# Side-chain changes in a minibinder against a nuclear transport factor 2 family protein

The site on this nuclear transport factor 2 family protein posed a mixed chemical problem. Its strands displayed aromatic and aliphatic side chains close to histidines and charged residues, so a binder had to cover nonpolar surface without leaving polar groups buried and unpaired.

Target sequence: MTVVHPAQPAEARATGTESAESSESTVRRYYDLVDSGDVAGLVSLFTPDATYHRPGYRPMVGHEAMTSFYSGERVIKEGRHTLDTVVEHGARIAVHGEFNGVLRDESTVSLRFADFFQVAGDGRFSRRDTFFFAPLV

Starting minibinder, 69 residues: QEEYLAVSFYGMSEEEFDELLEFIEEVLKKTKVFENDSLVDSFIEYLRSLYDSGPEDSSFYFVKLNKYI

Predicted structure:
């Protein structure tokens, strides 16, 4: 009793292939907007109730929390994300990459990171979970 | 070189956590980042133990990765 009759939603992967490429493109644009400091642009890529879990911060829920974070609470003065790997599976996207930047206290940072996104039916992100990799130095 | 992973599960429901772990497991096995799937299984189980045992507001962990790579 199951899944058979909504085969077309189960085979949306075949018809959603063009949409899936749009999802990776959206992820790459997200990081470009972050790097360029376009806060309104990057926040618009999330659903109104989206959640963002980032080490060092309480969960950010919704556009107001994300806007506040990117406009003032974020300690990064400037930086650049370099995406090494983007893996897409259904409505989920995993990213592995490097971030190089300068903090507001003028110190530099170089980190590897992983992001796990959930994509809603309208193509916006409903979830972002961030992991940081730190060397012993 | 030794690496650590900083993670946070703060405010994450069990359902959200389970979904995240399933996706992480799939990605790690597909990309072959770890030497073998048994190490992936061990890492996933360790993350579950962190979620289960940590206080909600202190879920920021540094996980030593050399053991899994």
């Amino acid at each position: 009793m199951t899944v058979v009759h909504p085969a077309q939603p189960a085979e949306a992967r075949a018809t959603g292939t063009e949409s899936a490429e749009s999802s990776e493109s959206t992820v790459r644009r997200y990081y470009d907007l972050v790097d360029s400091g376009d806060v309104a642009g990057l926040v618009s890529l999330f659903t109104p109730d989206a959640t963002y879990h980032r080490p060092g911060y309480r969960p950010m829920v919704g556009h107001e929390a994300m806007t506040s974070f990117y406009s003032g609470e974020r300690v990064i003065k400037e930086g650049r994300h370099t995406l090494d790997t983007v893996v897409e599976h259904g409505a989920r996207i995993a990213v592995h990459g490097e971030f190089n930047g300068v903090l507001r206290d003028e110190s530099t940072v170089s980190l590897r990171f992983a992001d796990f996104f959930q994509v809603a039916g309208d193509g916006r992100f409903s979830r972002r979970d961030t992991f940081f990799f730190a060397p012993l130095v | 070189q030794e690496e650590y992973l900083a993670v946070s599960f703060y405010g994450m429901s069990e359902e959200e956590f389970d979904e995240l772990l399933e996706f992480i497991e799939e990605v790690l096995k597909k990309t072959k980042v770890f030497e073998n799937d048994s190490l992936v299984d061990s890492f996933i189980e360790y993350l579950r133990s962190l979620y289960d045992s940590g206080p909600e507001d202190s879920s920021f962990y540094f996980v030593k990765l050399n053991k899994y790579i």

All structures and outcomes came from computed models, and none was measured.

In the starting model, the binder's first strand paired with the backbone of target Phe132 and Ala134. The following loop passed target His53, and the first helix lay across target Ala94 and Phe116. Each variant was made from the incumbent, the best design at that point, and compared with it. All changes were to binder residues.

## Val27Ala

With Val27Ala, the binder was predicted to grip the target worse. Val27, in the first helix, had rested against target Ala94, and the variant could not be placed reliably. Removing two methyl groups may have loosened that fit. The starting design remained the incumbent.

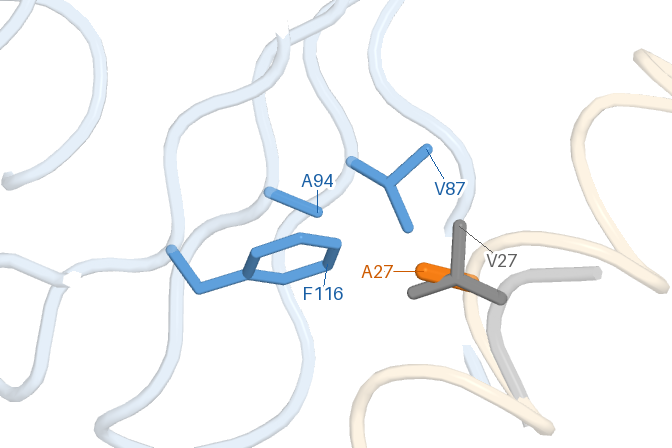
Val27Ala, with the old side chain in gray, the new one in orange and target Val87, Ala94 and Phe116 in blue. In every panel, a dashed line is a polar contact in that particular model; the text counts only contacts that most of the models share.

## Ser8Asn, Met12Lys and Val27Ala

As for Ser8Asn, Met12Lys and Val27Ala together, the binder ended up with better predicted binding. In the loop, Ser8 had only grazed target Pro55, whereas Asn8 lay against target His53, Arg54 and Pro55 and hydrogen-bonded to the backbone of Arg54 and Tyr57. Lys12 kept methionine's contact with target His53 and added a salt bridge to Asp129.

Ala27 made little contact and had been unfavorable alone, so the loop's new polar pairings probably supplied the gain. All three changes were carried forward.

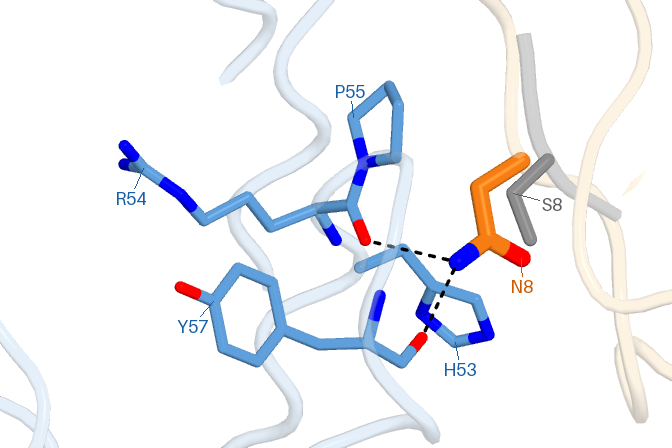
Ser8Asn beside target His53, Arg54, Pro55 and Tyr57.

## Glu3Leu

Introduced into the incumbent, Glu3Leu produced a large loss in predicted binding. Glu3, in the first strand, had formed a salt bridge with target Arg112 and touched Phe133. The variant had no dependable binding position, plausibly because leucine cannot pair with arginine's charge, and it was discarded.

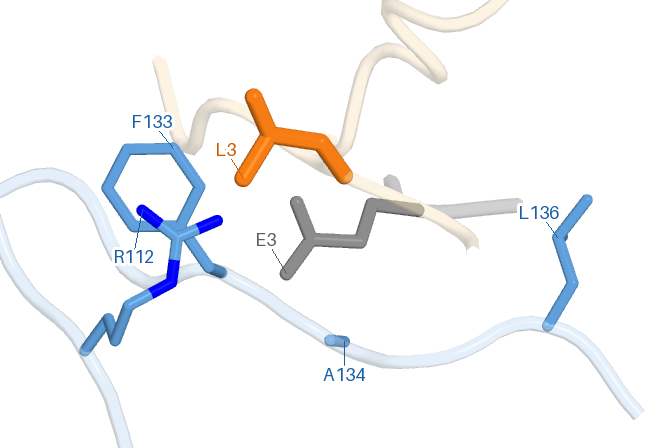
Glu3Leu laid onto the earlier pose, near target Arg112, Phe133 and Ala134.

## Leu5Asp, Ala27Gly and Ser59Asn

With Leu5Asp, Ala27Gly and Ser59Asn, the modelled grip was far worse, and the incumbent stood. Leu5 had extended from the strand onto target Phe131 and Phe133, while Ala27 and loop residue Ser59 made only glancing contacts. No convincing complex emerged. A carboxylate would be costly to bury against those rings, and glycine may also have destabilized the helix.

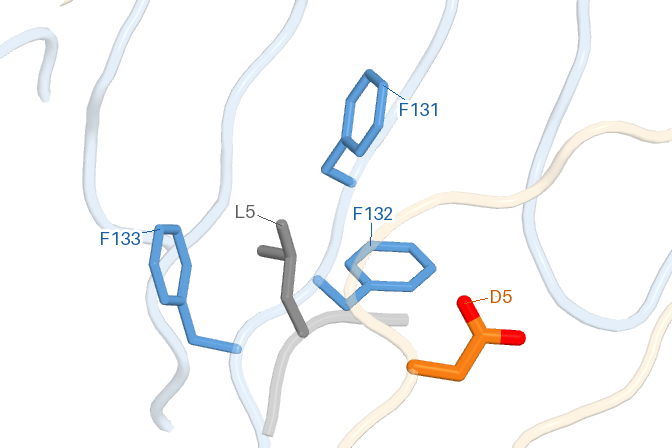
Leu5Asp superimposed on the earlier pose, with target Phe131, Phe132 and Phe133.

## Phe9Asp, Lys12Glu and Lys30His

As for Phe9Asp, Lys12Glu and Lys30His, predicted binding ended up far worse, and none was kept. Loop residue Phe9 had contacted target Phe131, Lys12 had paired with target Asp129, and helix residue Lys30 had brushed target Val87 and Glu88. The new placement was uncertain, but losing an aromatic contact and setting one acid beside another were both plausible penalties.

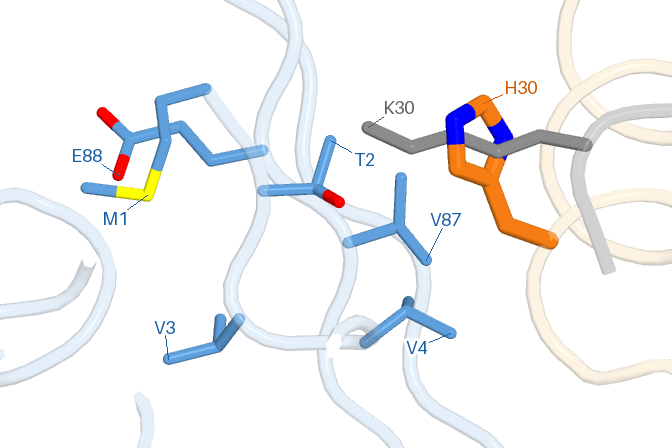
Lys30His with target Val87, Glu88 and the target's N-terminal residues.

## Glu3Leu, Phe23Ser and Glu35Lys

Introduced together, Glu3Leu, Phe23Ser and Glu35Lys produced a large computed loss in binding and were dropped. Helix residue Phe23 had covered target Arg92, Ile93, Ala94 and Phe116, a patch too broad for serine, while loop residue Glu35 had no regular partner. The variant found no clear position. Because Glu3Leu alone had been very damaging, the cost of Phe23Ser could not be separated.

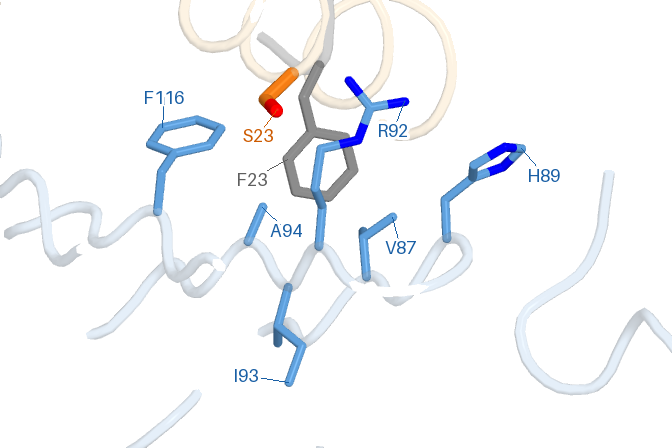
Phe23Ser laid onto the earlier pose, facing target Arg92, Ile93, Ala94 and Phe116.

## Glu2Trp, Ala6Leu and Asn66Arg

With Glu2Trp, Ala6Leu and Asn66Arg, the binder was expected to hold the target far less well, and the incumbent stayed. Glu2, just before the strand, had touched target Leu136, while loop residue Asn66 lacked a stable contact. Ala6 had sat against target Pro55 and paired with the backbone of Phe132. Leucine may have crowded that pairing, although the model was too uncertain to show it.

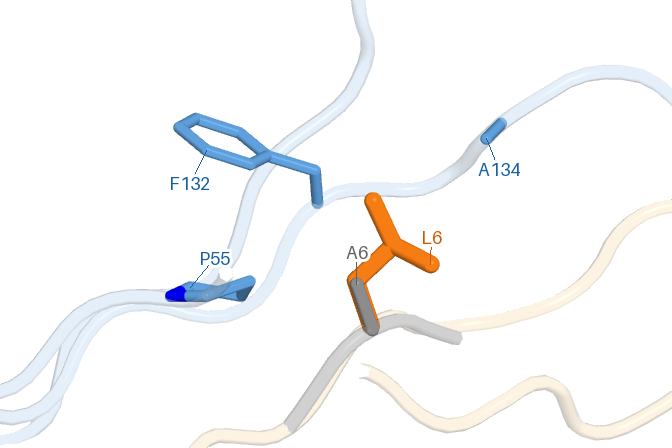
Ala6Leu near target Pro55, Phe132 and Ala134.

## Glu2Lys, Glu3Phe and Ala27Glu

As for Glu2Lys, Glu3Phe and Ala27Glu, modelled binding ended up much weaker, and the set was rejected. No reliable arrangement was found. Phe3 could not reproduce the salt bridge to target Arg112, and Glu27 would have brought charge near nonpolar target Ala94 and Phe116. Either could have contributed, as could the charge reversal beside target Leu136.

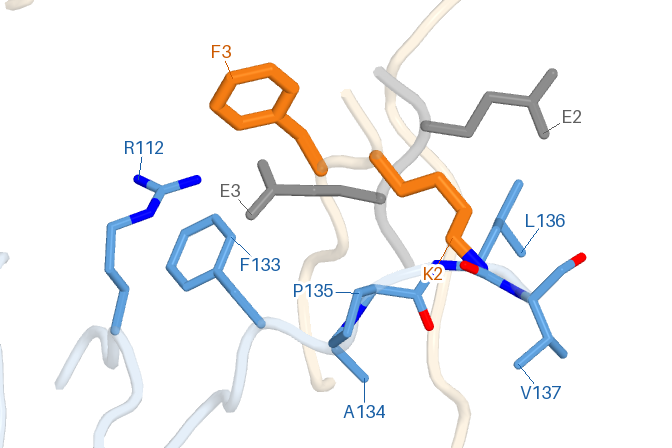
Glu2Lys and Glu3Phe overlaid on the earlier pose, with target Arg112, Phe133 and Leu136.

## Leu28Phe and Ser59Pro

Introduced into the incumbent, Leu28Phe and Ser59Pro produced a gain in predicted binding. Leu28 had made no lasting contact, but the larger Phe28 reached from the helix to target Phe116. Where Ser59 had skimmed target Tyr57 and Arg58, the proline settled against both and against Gly56, with which it formed a backbone hydrogen bond, perhaps by stiffening the binder's loop. Elsewhere, binder Glu19 gained a salt bridge to target Arg92. Both changes were retained.

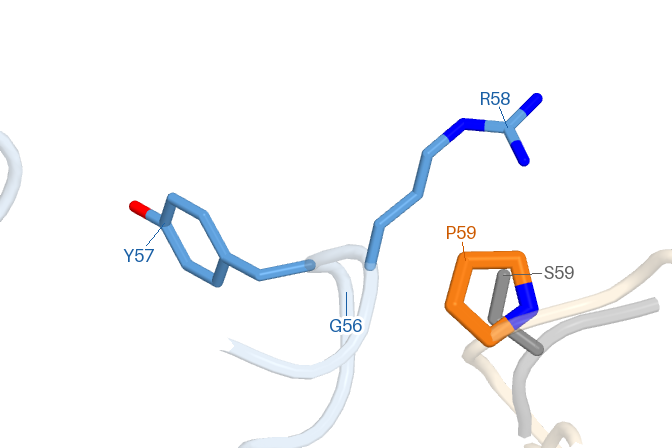
Ser59Pro beside target Gly56, Tyr57 and Arg58.

## Gln1Phe, Tyr4Ile and Phe23Glu

With Gln1Phe, Tyr4Ile and Phe23Glu, the predicted grip was far worse, and the variant was set aside. Terminal Gln1 had no consistent partner, while strand residue Tyr4 had bonded to the backbone of target Ala134 and leaned on Leu136. The new complex was poorly defined. Replacing the Phe23 ring with a charge over target Ala94 and Phe116 was a likely cause, though it was not tested alone.

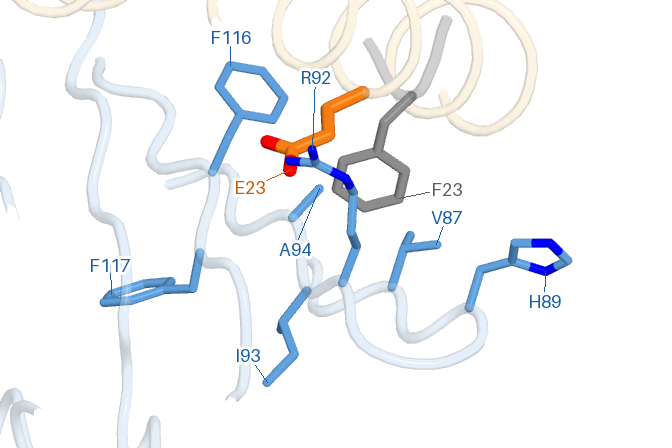
Phe23Glu laid onto the earlier pose, near target Arg92, Ile93, Ala94 and Phe116.

## Asn8Asp and Glu16Trp

As for Asn8Asp and Glu16Trp, computed binding ended up far worse, and neither was adopted. Asn8 had hydrogen-bonded to the backbone of target Arg54 and Tyr57, whereas helix residue Glu16 scarcely reached target Arg127. The variant's position was unresolved. Aspartate lacks asparagine's hydrogen-bond donor, which could explain the loss, but the bulky tryptophan could not be excluded.

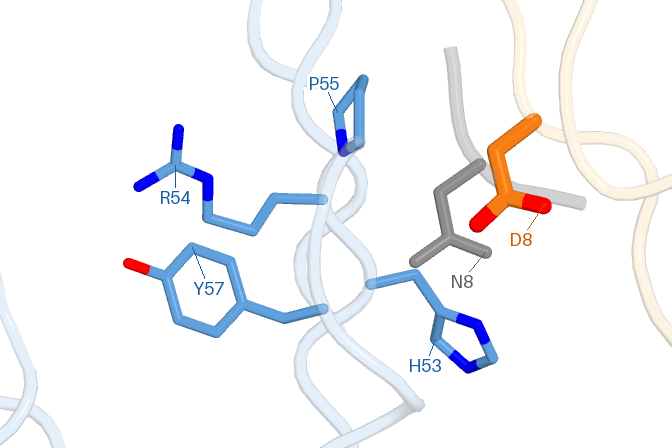
Asn8Asp with target His53, Arg54, Pro55 and Tyr57.

## Phe9Tyr and Phe60Tyr

Introduced together, Phe9Tyr and Phe60Tyr produced a large loss in expected binding, leaving the incumbent in place. Phe9 had met target Phe131, and Phe60, in a later loop, had met target Pro55 and Gly56. Two added hydroxyls left no trustworthy placement, possibly because one would have been crowded or buried without a partner.

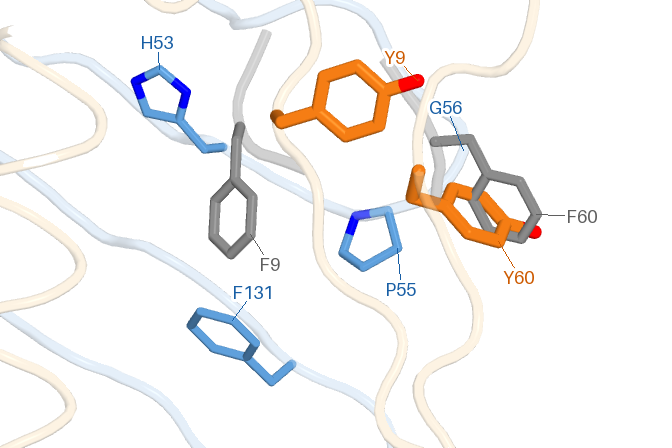
Phe60Tyr and Phe9Tyr near target His53, Pro55, Gly56 and Phe131.

## Ile24Met

With Ile24Met, the binder was predicted to grip the target better. Both side chains lay against target Phe116 and Phe131, but neighbors along the helix gained contacts: Leu20 with target Phe131, Phe23 with target His89 and Ala27 with target Val87. Binder Leu47 lost its contact with target Phe131. Flexible, unbranched methionine may have let the helix seat more closely, and it was carried forward.

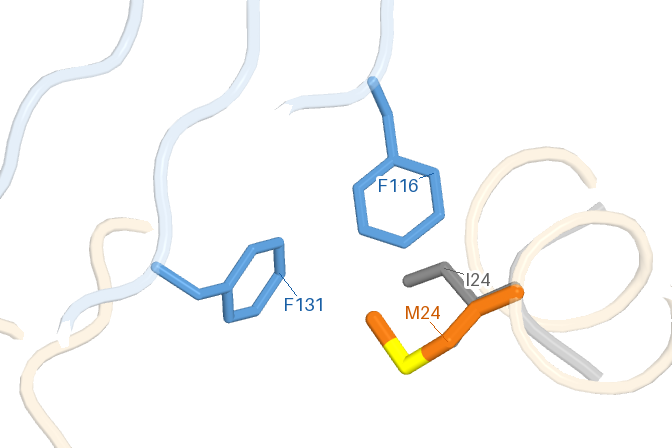
Ile24Met against target Phe116 and Phe131.

## Ala6Asn, Ser53Lys and Phe60Asn

As for Ala6Asn, Ser53Lys and Phe60Asn, predicted binding ended up far worse, and all were discarded. Asn6 kept alanine's contacts with target Pro55 and Phe132. Position 53, in the second helix, and position 60 had no persistent contact in either model. Binder Asn8 lost its packing against target Pro55 while Leu5 gained contact with target Phe131, shifts that did not explain so large a loss.

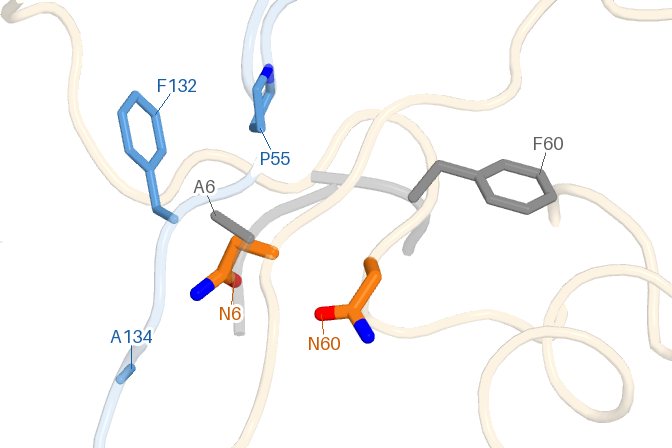
Ala6Asn and Phe60Asn with target Pro55, Phe132 and Ala134.

## Glu3Ile, Ala6Asn and Thr31Ser

Introduced into the incumbent, Glu3Ile, Ala6Asn and Thr31Ser produced a loss in modelled binding and were not kept. Ile3 gave up the salt bridge to target Arg112 and hardly reached Ala134. Asn6 again preserved the strand contacts, and helix residue Ser31 still touched target Thr85. The missing charge pair was a plausible cause, consistent with Glu3Leu.

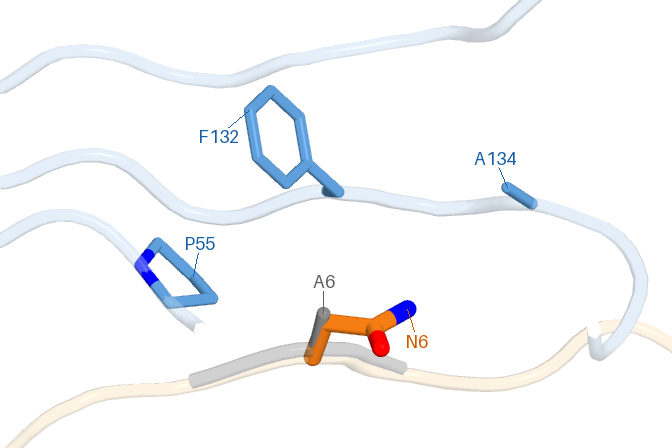
Ala6Asn beside target Pro55, Phe132 and Ala134.

## Leu5Phe, Thr31Ser and Glu56His

With Leu5Phe, Thr31Ser and Glu56His, the predicted grip improved. In the incumbent, Leu5 had contacted only target Phe133, whereas Phe5 spanned Phe131 as well, suggesting that a ring suited this aromatic surface. Ser31 touched target His96 in addition to Thr85, and loop position 56 remained without a steady partner. Binder Val33 gained contact with target Phe133 as binder Phe43 lost it. No single change could be credited, and all three were kept.

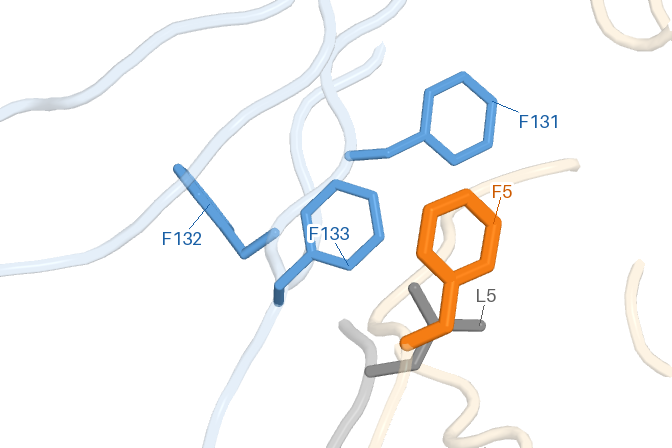
Leu5Phe with target Phe131, Phe132 and Phe133.

## The final design and what the target favored

The last variant was the best overall, with a confidently modelled interface and far better predicted binding than the start. It carried Leu5Phe, Ser8Asn, Met12Lys, Ile24Met, Val27Ala, Leu28Phe, Thr31Ser, Glu56His and Ser59Pro.

Final sequence: QEEYFAVNFYGKSEEEFDELLEFMEEAFKKSKVFENDSLVDSFIEYLRSLYDSGPHDSPFYFVKLNKYI

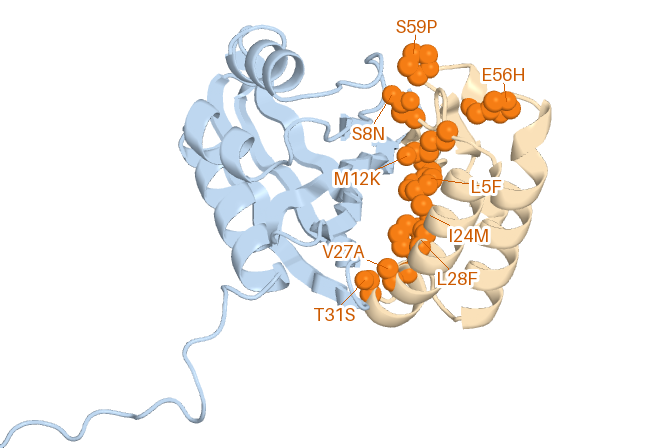
The final complex, with the target in pale blue, the binder in pale orange and side chains that differ from the start as orange spheres.

The predictions favored a nonpolar cover over target Phe116, Phe131 and Phe133, supplied by binder phenylalanines at positions 5, 9, 23 and 28, leucine at 20 and methionine at 24. Backbone hydrogen bonds from binder Glu2, Tyr4, a small Ala6 and Pro59 accompanied this core. Around it, the models preferred matched polar groups: Glu3 near target Arg112, although that bridge was absent from the final model, Asn8 against the target's loop backbone, and Lys12 opposite target Asp129.

The predictions disfavored a nonpolar residue at binder position 3. They also went against variants with acids at 5, 8, 9, 12, 23 or 27, larger side chains at 6, or tyrosines at 9 and 60, although those cautions rested on combined changes.